Student: The target is a VapC family toxin from a type II toxin-antitoxin system of an Acidobacteriota bacterium: MSKPTSVLDSSAILAVLNAENGATNVEPLLSRSIVSSVNVAEVLTKLVERNISLKNALENFLKLGLKIVEFDVNQAAKVAELRPVTKHLGLSLGDRSCLSLAISENITAVTADKIWSSLNLCKVKVIR

The starting binder is a nanobody: QVQLVESGGGSVQAGGSLRLSCAASGYTSSIRVMGWFRQAPGKEREGVAALYTSSGKTYYADSVKGRFTVSLDNAKNTVYLQMNSLKPEDTALYYCAAGVLGLRRRFDAEWYNYWGQGTQVTVSA

Structure prediction before any mutation:
């Protein structure tokens, strides 16, 4: 319904879930933010690695109220296209999934990773 | 897979003190925040105190700040709520709760994964 204003990277979401430095910059964005299902997988994986049951991890994640965008083949192609221009920064598949979605929607990518600020691909908000 | 058992409730006159205990068992290493909530008859459940297990930081509702102290004994996996200068409006069923995520929504009951059965505190004038 409302146009989203932001795409959240895994690090921004984890900052909220763990009350890390920068969480207060992300929390007001949650109701108007989207996230790629690739980044959802990353977040849930990190929670499980910390001995949180998948049931609890998923239940708590869904309470954030983010709109989850399913990762499809069109997005996969865009993610691959980003590799040459992001290679020097070492951005992961998940990072490029977040960025490709932000570019496609013409909205801000939100991250805790300062290295994203050197990109000229889309608007980037670094939360800490 | 985490069980919480409260104890220490009872009746006390205004100005008195009580200490509540909440013993945690099971997979307690997953707990990131411990909270105390209370519910008075006819009112919504409200958060009163919270303790983050990693940092040790504590937070209090304005209505209890300066009178209540939350603490954790890691060796016993027990969290305490020391309640001083009690008032009749503190009368409520008190619940211990544990959350597996340490987010800043510490007084939002829906973010807690495990709950005790509650212990009654009654403060008479």
């Amino acid at each position: 319904m409302s146009k989203p204003t932001s795409v959240l990277d895994s690090s921004a979401i984890l900052a909220v879930l763990n009350a890390e430095n920068g969480a207060t910059n992300v929390e007001p964005l949650l109701s108007r933010s989207i996230v790629s299902s690739v980044n959802v997988a990353e977040v849930l994986t990190k929670l499980v690695e910390r001995n949180i049951s998948l049931k609890n991890a998923l239940e708590n994640f869904l309470k954030l109220g983010l709109k989850i965008v399913e990762f499809d083949v069109n997005q996969a192609a865009k993610v691959a296209e980003l590799r040459p221009v992001t290679k020097h920064l070492g951005l992961s598949l998940g990072d490029r999934s977040c960025l490709s979605l932000a570019i496609s929607e013409n909205i801000t990518a939100v991250t805790a990773d300062k290295i994203w600020s050197s990109l000229n691909l889309c608007k980037v908000k670094v939360i800490r | 897979q985490v069980q919480l058992v409260e104890s220490g409730g009872g009746s006390v006159q205004a100005g008195g003190s009580l200490r509540l205990s909440c013993a945690a068992s099971g997979y307690t290493s997953s707990i990131r925040v411990m909270g105390w909530f209370r519910q008075a008859p006819g009112k919504e459940r409200e958060g009163v105190a919270a303790l983050y297990t990693s940092s040790g930081k504590t937070y209090y509702a304005d209505s209890v700040k300066g009178r209540f102290t939350v603490s954790l004994d890691n060796a016993k996996n027990t969290v305490y709520l020391q309640m001083n200068s009690l008032k009749p409006e503190d009368t409520a069923l008190y619940y211990c709760a544990a959350g597996v995520l340490g987010l800043r929504r510490r007084f939002d009951a829906e973010w807690y994964n495990y709950w005790g059965q509650g212990t009654q505190v009654t403060v008479s004038a």

How does it sit?

Tutor: Mostly through CDR3. Numbering each chain sequentially, without an antibody scheme, binder Gly102 and Leu103 hydrogen-bond backbone to backbone with target Leu17. Binder Val100 rests on target Ile52 and Asn56, while binder Trp111 covers target Asn60, Lys63 and Leu64. All structures and binding changes here are computed, not measured.

Student: Does a candidate with Leu101→Val, Leu103→Ile and Glu110→Ser gain or lose affinity against the start?

Tutor: It gains predicted affinity and becomes the current lead. Val101 leaves target Leu47 but keeps Asn60, Ile103 shifts its packing from target Leu17 to Val16, and Ser110 gives up a hydrogen bond to target Lys63. Binder Arg104 gains a salt bridge with target Glu27. Branching near the backbone may settle the loop, though no swap is isolated.

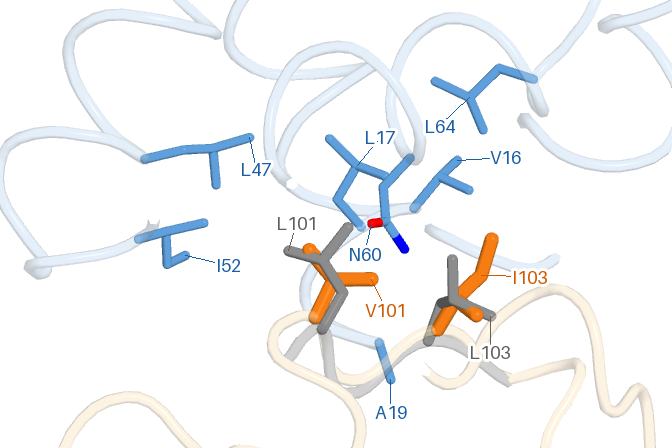
Leu101→Val and Leu103→Ile, old side chains gray and new orange, with target Val16, Leu17, Leu47 and Asn60 in blue. In every panel, a dashed line is a polar contact in that particular model; the discussion ignores those that don't recur across predictions.

Student: Suppose Gly99→Met, Gly102→Ala and Asp108→Leu are added. Is it a poorer binder?

Tutor: No, it is predicted to be better, and all three carry forward. Ala102 keeps the backbone bond to target Leu17 and now touches Asn18, perhaps filling a small gap. Met99 and Leu108 make no lasting contact. The salt bridge to target Glu27 passes from binder Arg104 to Arg105.

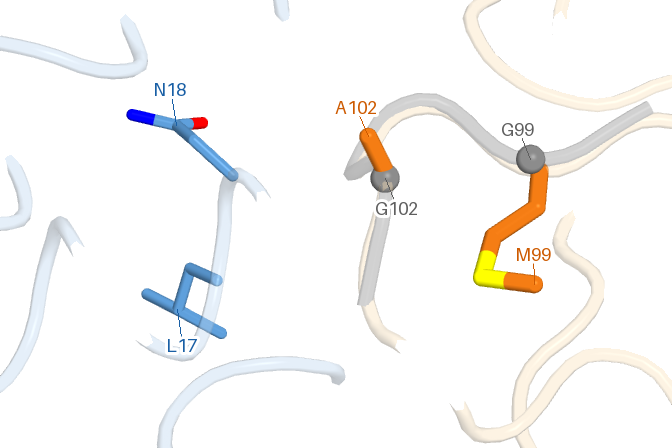
Gly102→Ala and Gly99→Met, with target Leu17 and Asn18.

Student: Should Tyr27→Phe with Asn113→Ser bind worse than the current lead?

Tutor: Yes, it should bind worse. Binder Asn113 lies against target Asn56 and hydrogen-bonds to Asn60, whereas the shorter serine hardly reaches either. Binder position 27 has no stable contact, so the lost amide is the likelier cause.

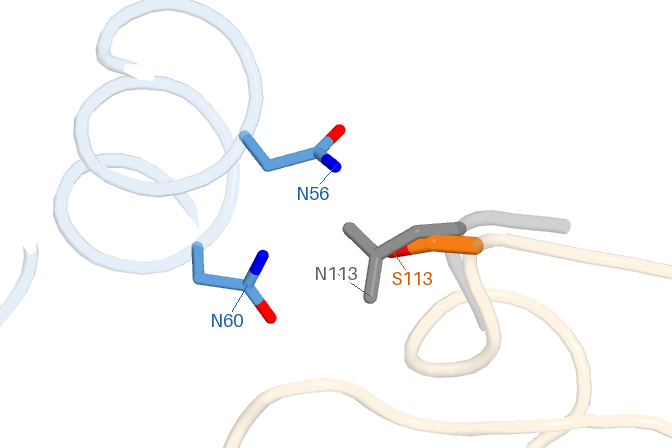
Asn113→Ser, with target Asn56 and Asn60.

Student: Do Arg32→Tyr, Ser110→Tyr and Trp111→Asp raise or lower affinity?

Tutor: They lower modelled affinity. Tyr32 removes a like charge near target Arg50 and Tyr110 engages target Lys63, but Asp111 loses tryptophan's packing against target Leu17, Asn60, Lys63 and Leu64. A small charged group probably suits that partly greasy surface poorly.

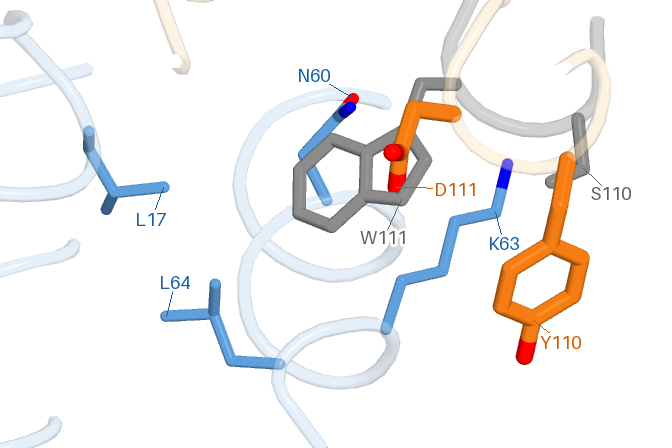
Trp111→Asp and Ser110→Tyr, with target Leu17, Asn60, Lys63 and Leu64.

Student: With Ser29→His, Val101→Ile and Ala102→Val, would binding be poorer?

Tutor: Yes, far poorer in the prediction. His29 stays clear and Ile101 still meets target Asn60. Val102 adds backbone bonds to target Asn18 and Ala19, yet binder Ile103 and Trp111 lose hold of target Leu17. Extra bulk may displace the loop.

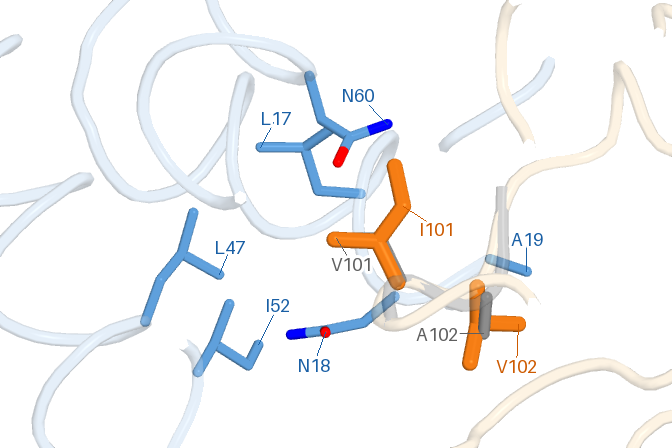
Ala102→Val and Val101→Ile, with target Leu17, Asn18, Ala19 and Asn60.

Student: Should we expect weaker binding from Ser30→Tyr, Arg105→Leu and Ser110→His?

Tutor: Yes, it is expected to trail the current lead. Tyr30 gains packing with target Asn51, His110 engages target Lys63, and binder Arg104 takes over Arg105's salt bridge. Binder Ile103 loses packing against target Leu17, but the contacts give no clear explanation.

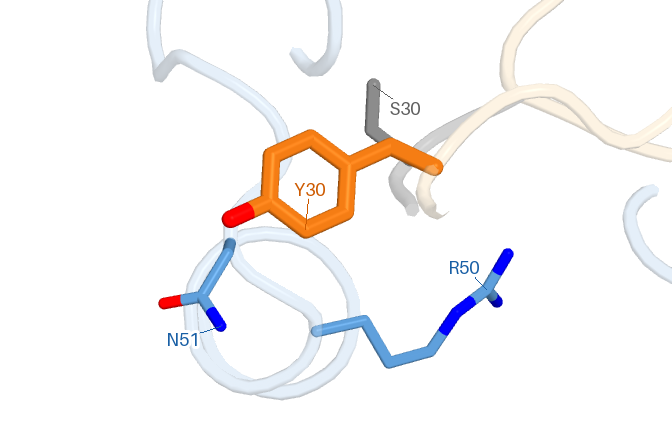
Ser30→Tyr, with target Arg50 and Asn51.

Student: Is affinity gained or lost with Ala102→Tyr, Arg104→Ile and Ser110→Ala?

Tutor: A large loss is predicted. Tyr102 makes only alanine's contacts, Ile104 trades target Ala19 for Glu27, and Ala110 adds a backbone bond to target Lys63. Binder Ile103 detaches from target Leu17, again suggesting crowding from its enlarged neighbour.

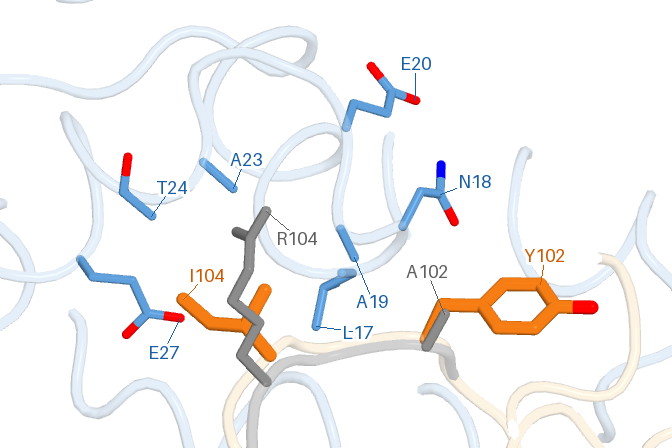
Ala102→Tyr and Arg104→Ile, with target Leu17, Asn18, Ala19 and Glu27.

Student: Suppose the candidate carries Thr53→Leu, Val101→Leu and Ile103→Leu. Is it poorer?

Tutor: Yes, it is computed to be much poorer. Leu53 is off the interface. Leu101 adds target Leu17 and Leu47, but Leu103 loses its backbone bond to that Leu17, and binder Trp111 loses contact with it too. The longer side chain at 101 may compete for space.

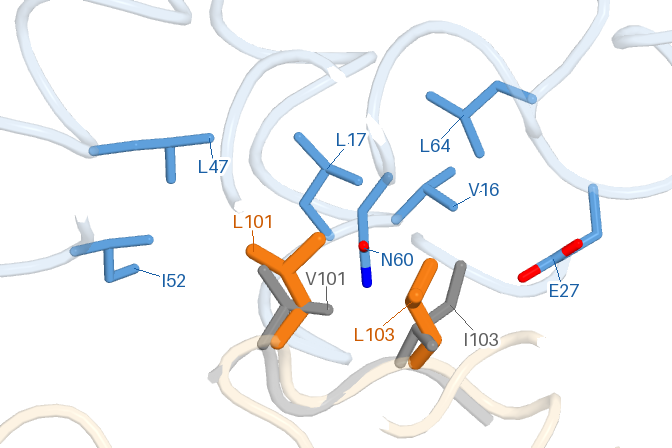
Ile103→Leu and Val101→Leu, with target Val16, Leu17 and Leu47.

Student: Should Ile31→Leu, Ile103→Leu and Ser110→Glu bind worse than the current lead?

Tutor: Yes, that candidate should bind far worse. Leu31 makes no regular contact, and Glu110 forms a backbone bond to target Lys63. Leu103 lets go of target Val16, and binder Trp111 of target Leu17. Isoleucine's shape may matter, since leucine is similarly hydrophobic.

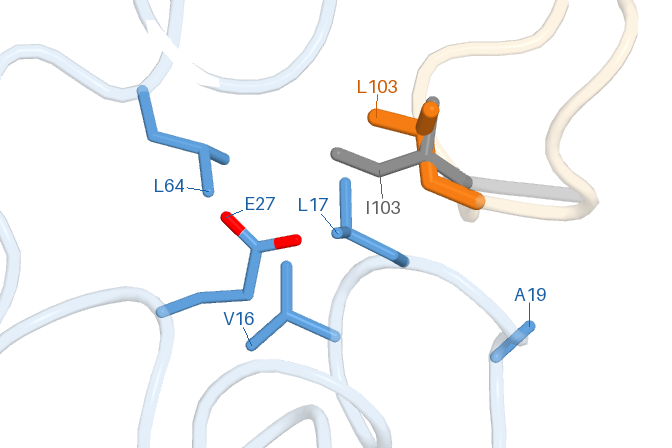
Ile103→Leu, with target Val16, Leu17 and Ala19.

Student: Does affinity rise or fall with Arg105→Asn and Arg106→Tyr?

Tutor: Predicted affinity rises, making this the current lead. Neither new residue holds the target, so the benefit looks indirect. Binder Arg104 inherits Arg105's salt bridge to target Glu27, and binder Ala102 adds a backbone bond to target Ala19. These may outweigh binder Ile103 losing target Val16 and its bond to Leu17.

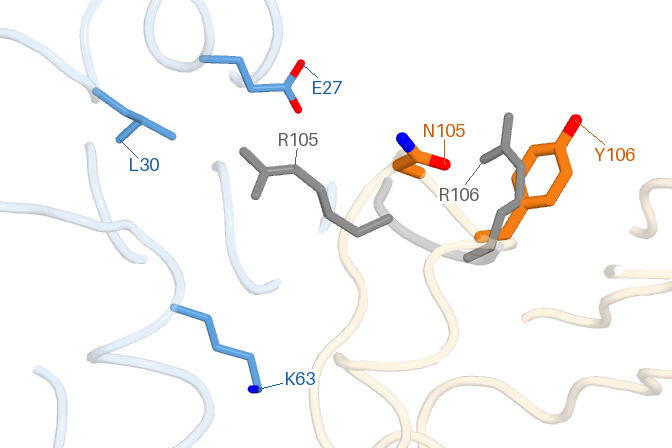
Arg105→Asn and Arg106→Tyr, with target Glu27, Leu30 and Lys63.

Student: If Arg32→Tyr, Ser110→Glu and Tyr114→Phe are present, is the binder poorer?

Tutor: Yes, poorer by prediction. Tyr32 hydrogen-bonds to target Arg50, and Glu110, like serine, only grazes target Lys63. Phe114 lacks tyrosine's hydroxyl and loses the hydrogen bond to target Asn56, which is plausibly the cost.

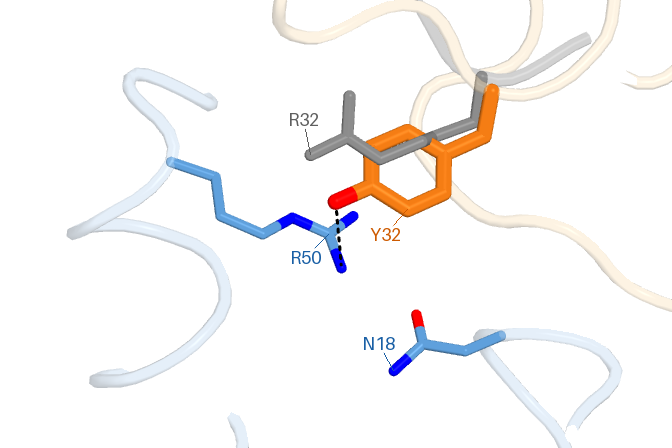
Arg32→Tyr, with target Asn18 and Arg50.

Student: Should Val100→Thr with Arg104→Lys bind worse?

Tutor: Yes, it should be far worse, and it has no reliable pose to interpret. In the current lead, Val100 touches target Ile52, while Arg104 lies along target Ala19 and Thr24 and pairs with Glu27. Threonine adds polarity and lysine lacks arginine's broad, flat tip; either might hurt.

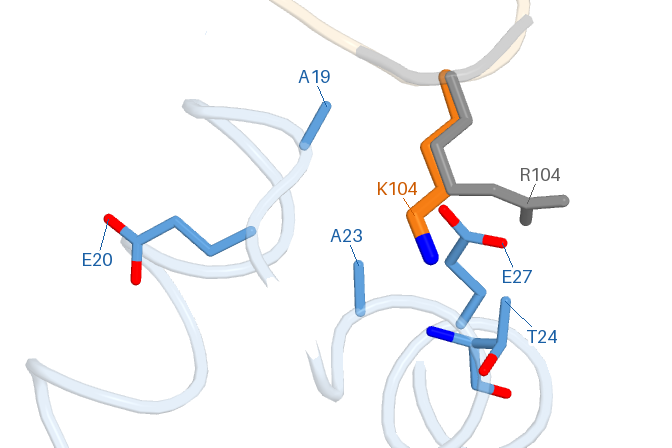
Arg104→Lys laid onto the earlier design's pose, with target Ala19, Thr24 and Glu27.

Student: Do Val101→Leu and Ile103→Val gain or lose affinity?

Tutor: They lose a great deal of modelled affinity. Leu101 reaches target Leu47 and Val103 meets target Leu17, but binder Arg32 slips off target Arg50, and binder Trp111 loses its backbone bond to target Asn60. The added packing may disturb the wider fit.

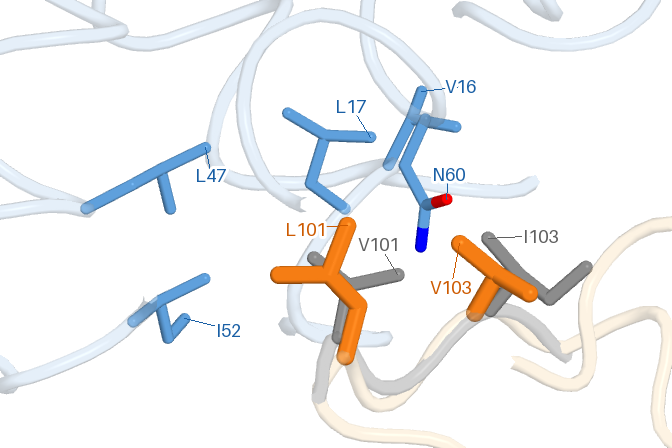
Val101→Leu and Ile103→Val, with target Leu17, Leu47 and Asn60.

Student: Would Ala102→Phe with Trp111→Asp make a poorer binder?

Tutor: Yes, a far poorer one is predicted, with its placement uncertain. Phenylalanine may not fit where alanine meets target Asn18, and aspartate probably cannot replace tryptophan across target Leu17 and Leu64.

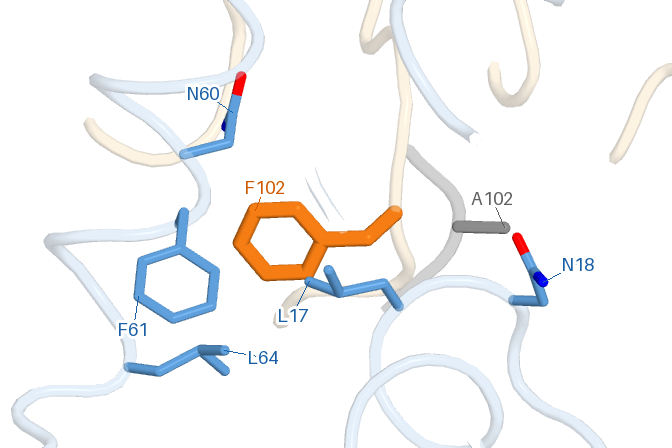
Ala102→Phe laid onto the earlier design's pose, with target Leu17 and Asn18.

Student: Should Val100→Thr, Ile103→Val and Trp111→Val bind worse than the current lead?

Tutor: Yes, much worse binding is expected, and no dependable pose emerges. Threonine would bring a hydroxyl toward target Ile52, and both valines shrink hydrophobic side chains. Lost nonpolar packing is plausible, but the swaps cannot be separated.

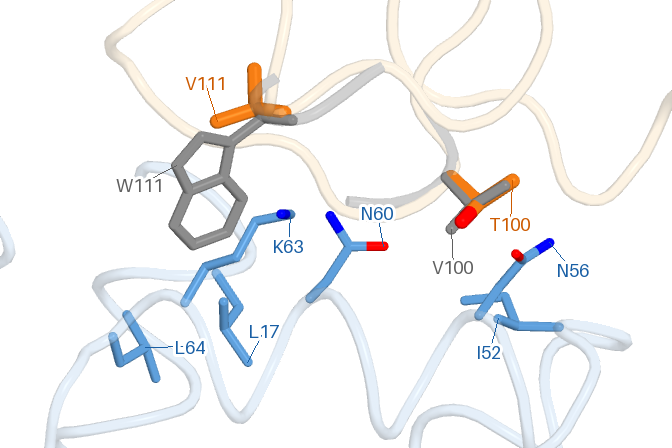
Trp111→Val and Val100→Thr laid onto the earlier design's pose, with target Leu17, Ile52, Asn60 and Leu64.

Student: Which design is best overall?

Tutor: The one combining Gly99→Met, Leu101→Val, Gly102→Ala, Leu103→Ile, Arg105→Asn, Arg106→Tyr, Asp108→Leu and Glu110→Ser. It is predicted to bind far better than the start, with a confidently modelled interface: QVQLVESGGGSVQAGGSLRLSCAASGYTSSIRVMGWFRQAPGKEREGVAALYTSSGKTYYADSVKGRFTVSLDNAKNTVYLQMNSLKPEDTALYYCAAMVVAIRNYFLASWYNYWGQGTQVTVSA

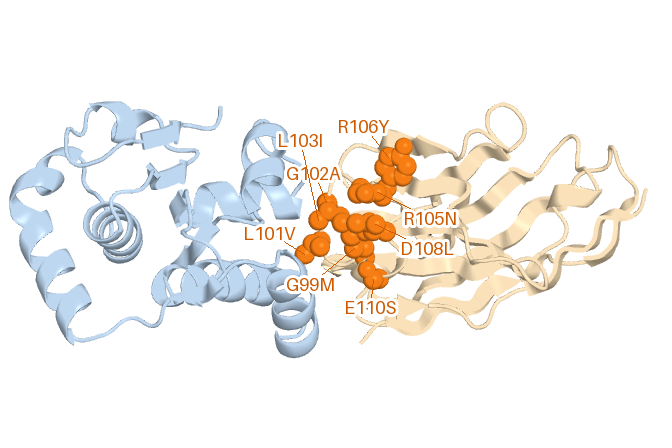
The final complex, target pale blue and binder pale orange, with side chains that differ from the start as orange spheres.

Student: What does this target want from a binder?

Tutor: The predictions favor a compact CDR3 stretch: nonpolar Val100 against target Ile52, Val101 against target Leu17 and Asn60, and small Ala102 bonding to the backbone of target Leu17 and Ala19. They also favor binder Ile103, though its faint final contacts do not explain why.

Around that, they favor binder Arg104 pairing with target Glu27, the broad ring of binder Trp111 over target Leu17 and Leu64, and polar binder Asn113 and Tyr114 hydrogen-bonding to target Asn60 and Asn56 respectively.

Because the swaps come in groups, each preference is an inference. Still, the predictions argue against enlarging binder positions 101 or 102, replacing Ile103, shrinking Trp111, making 100 polar, or removing the hydrogen bonds at 113 and 114, even when new contacts appear elsewhere.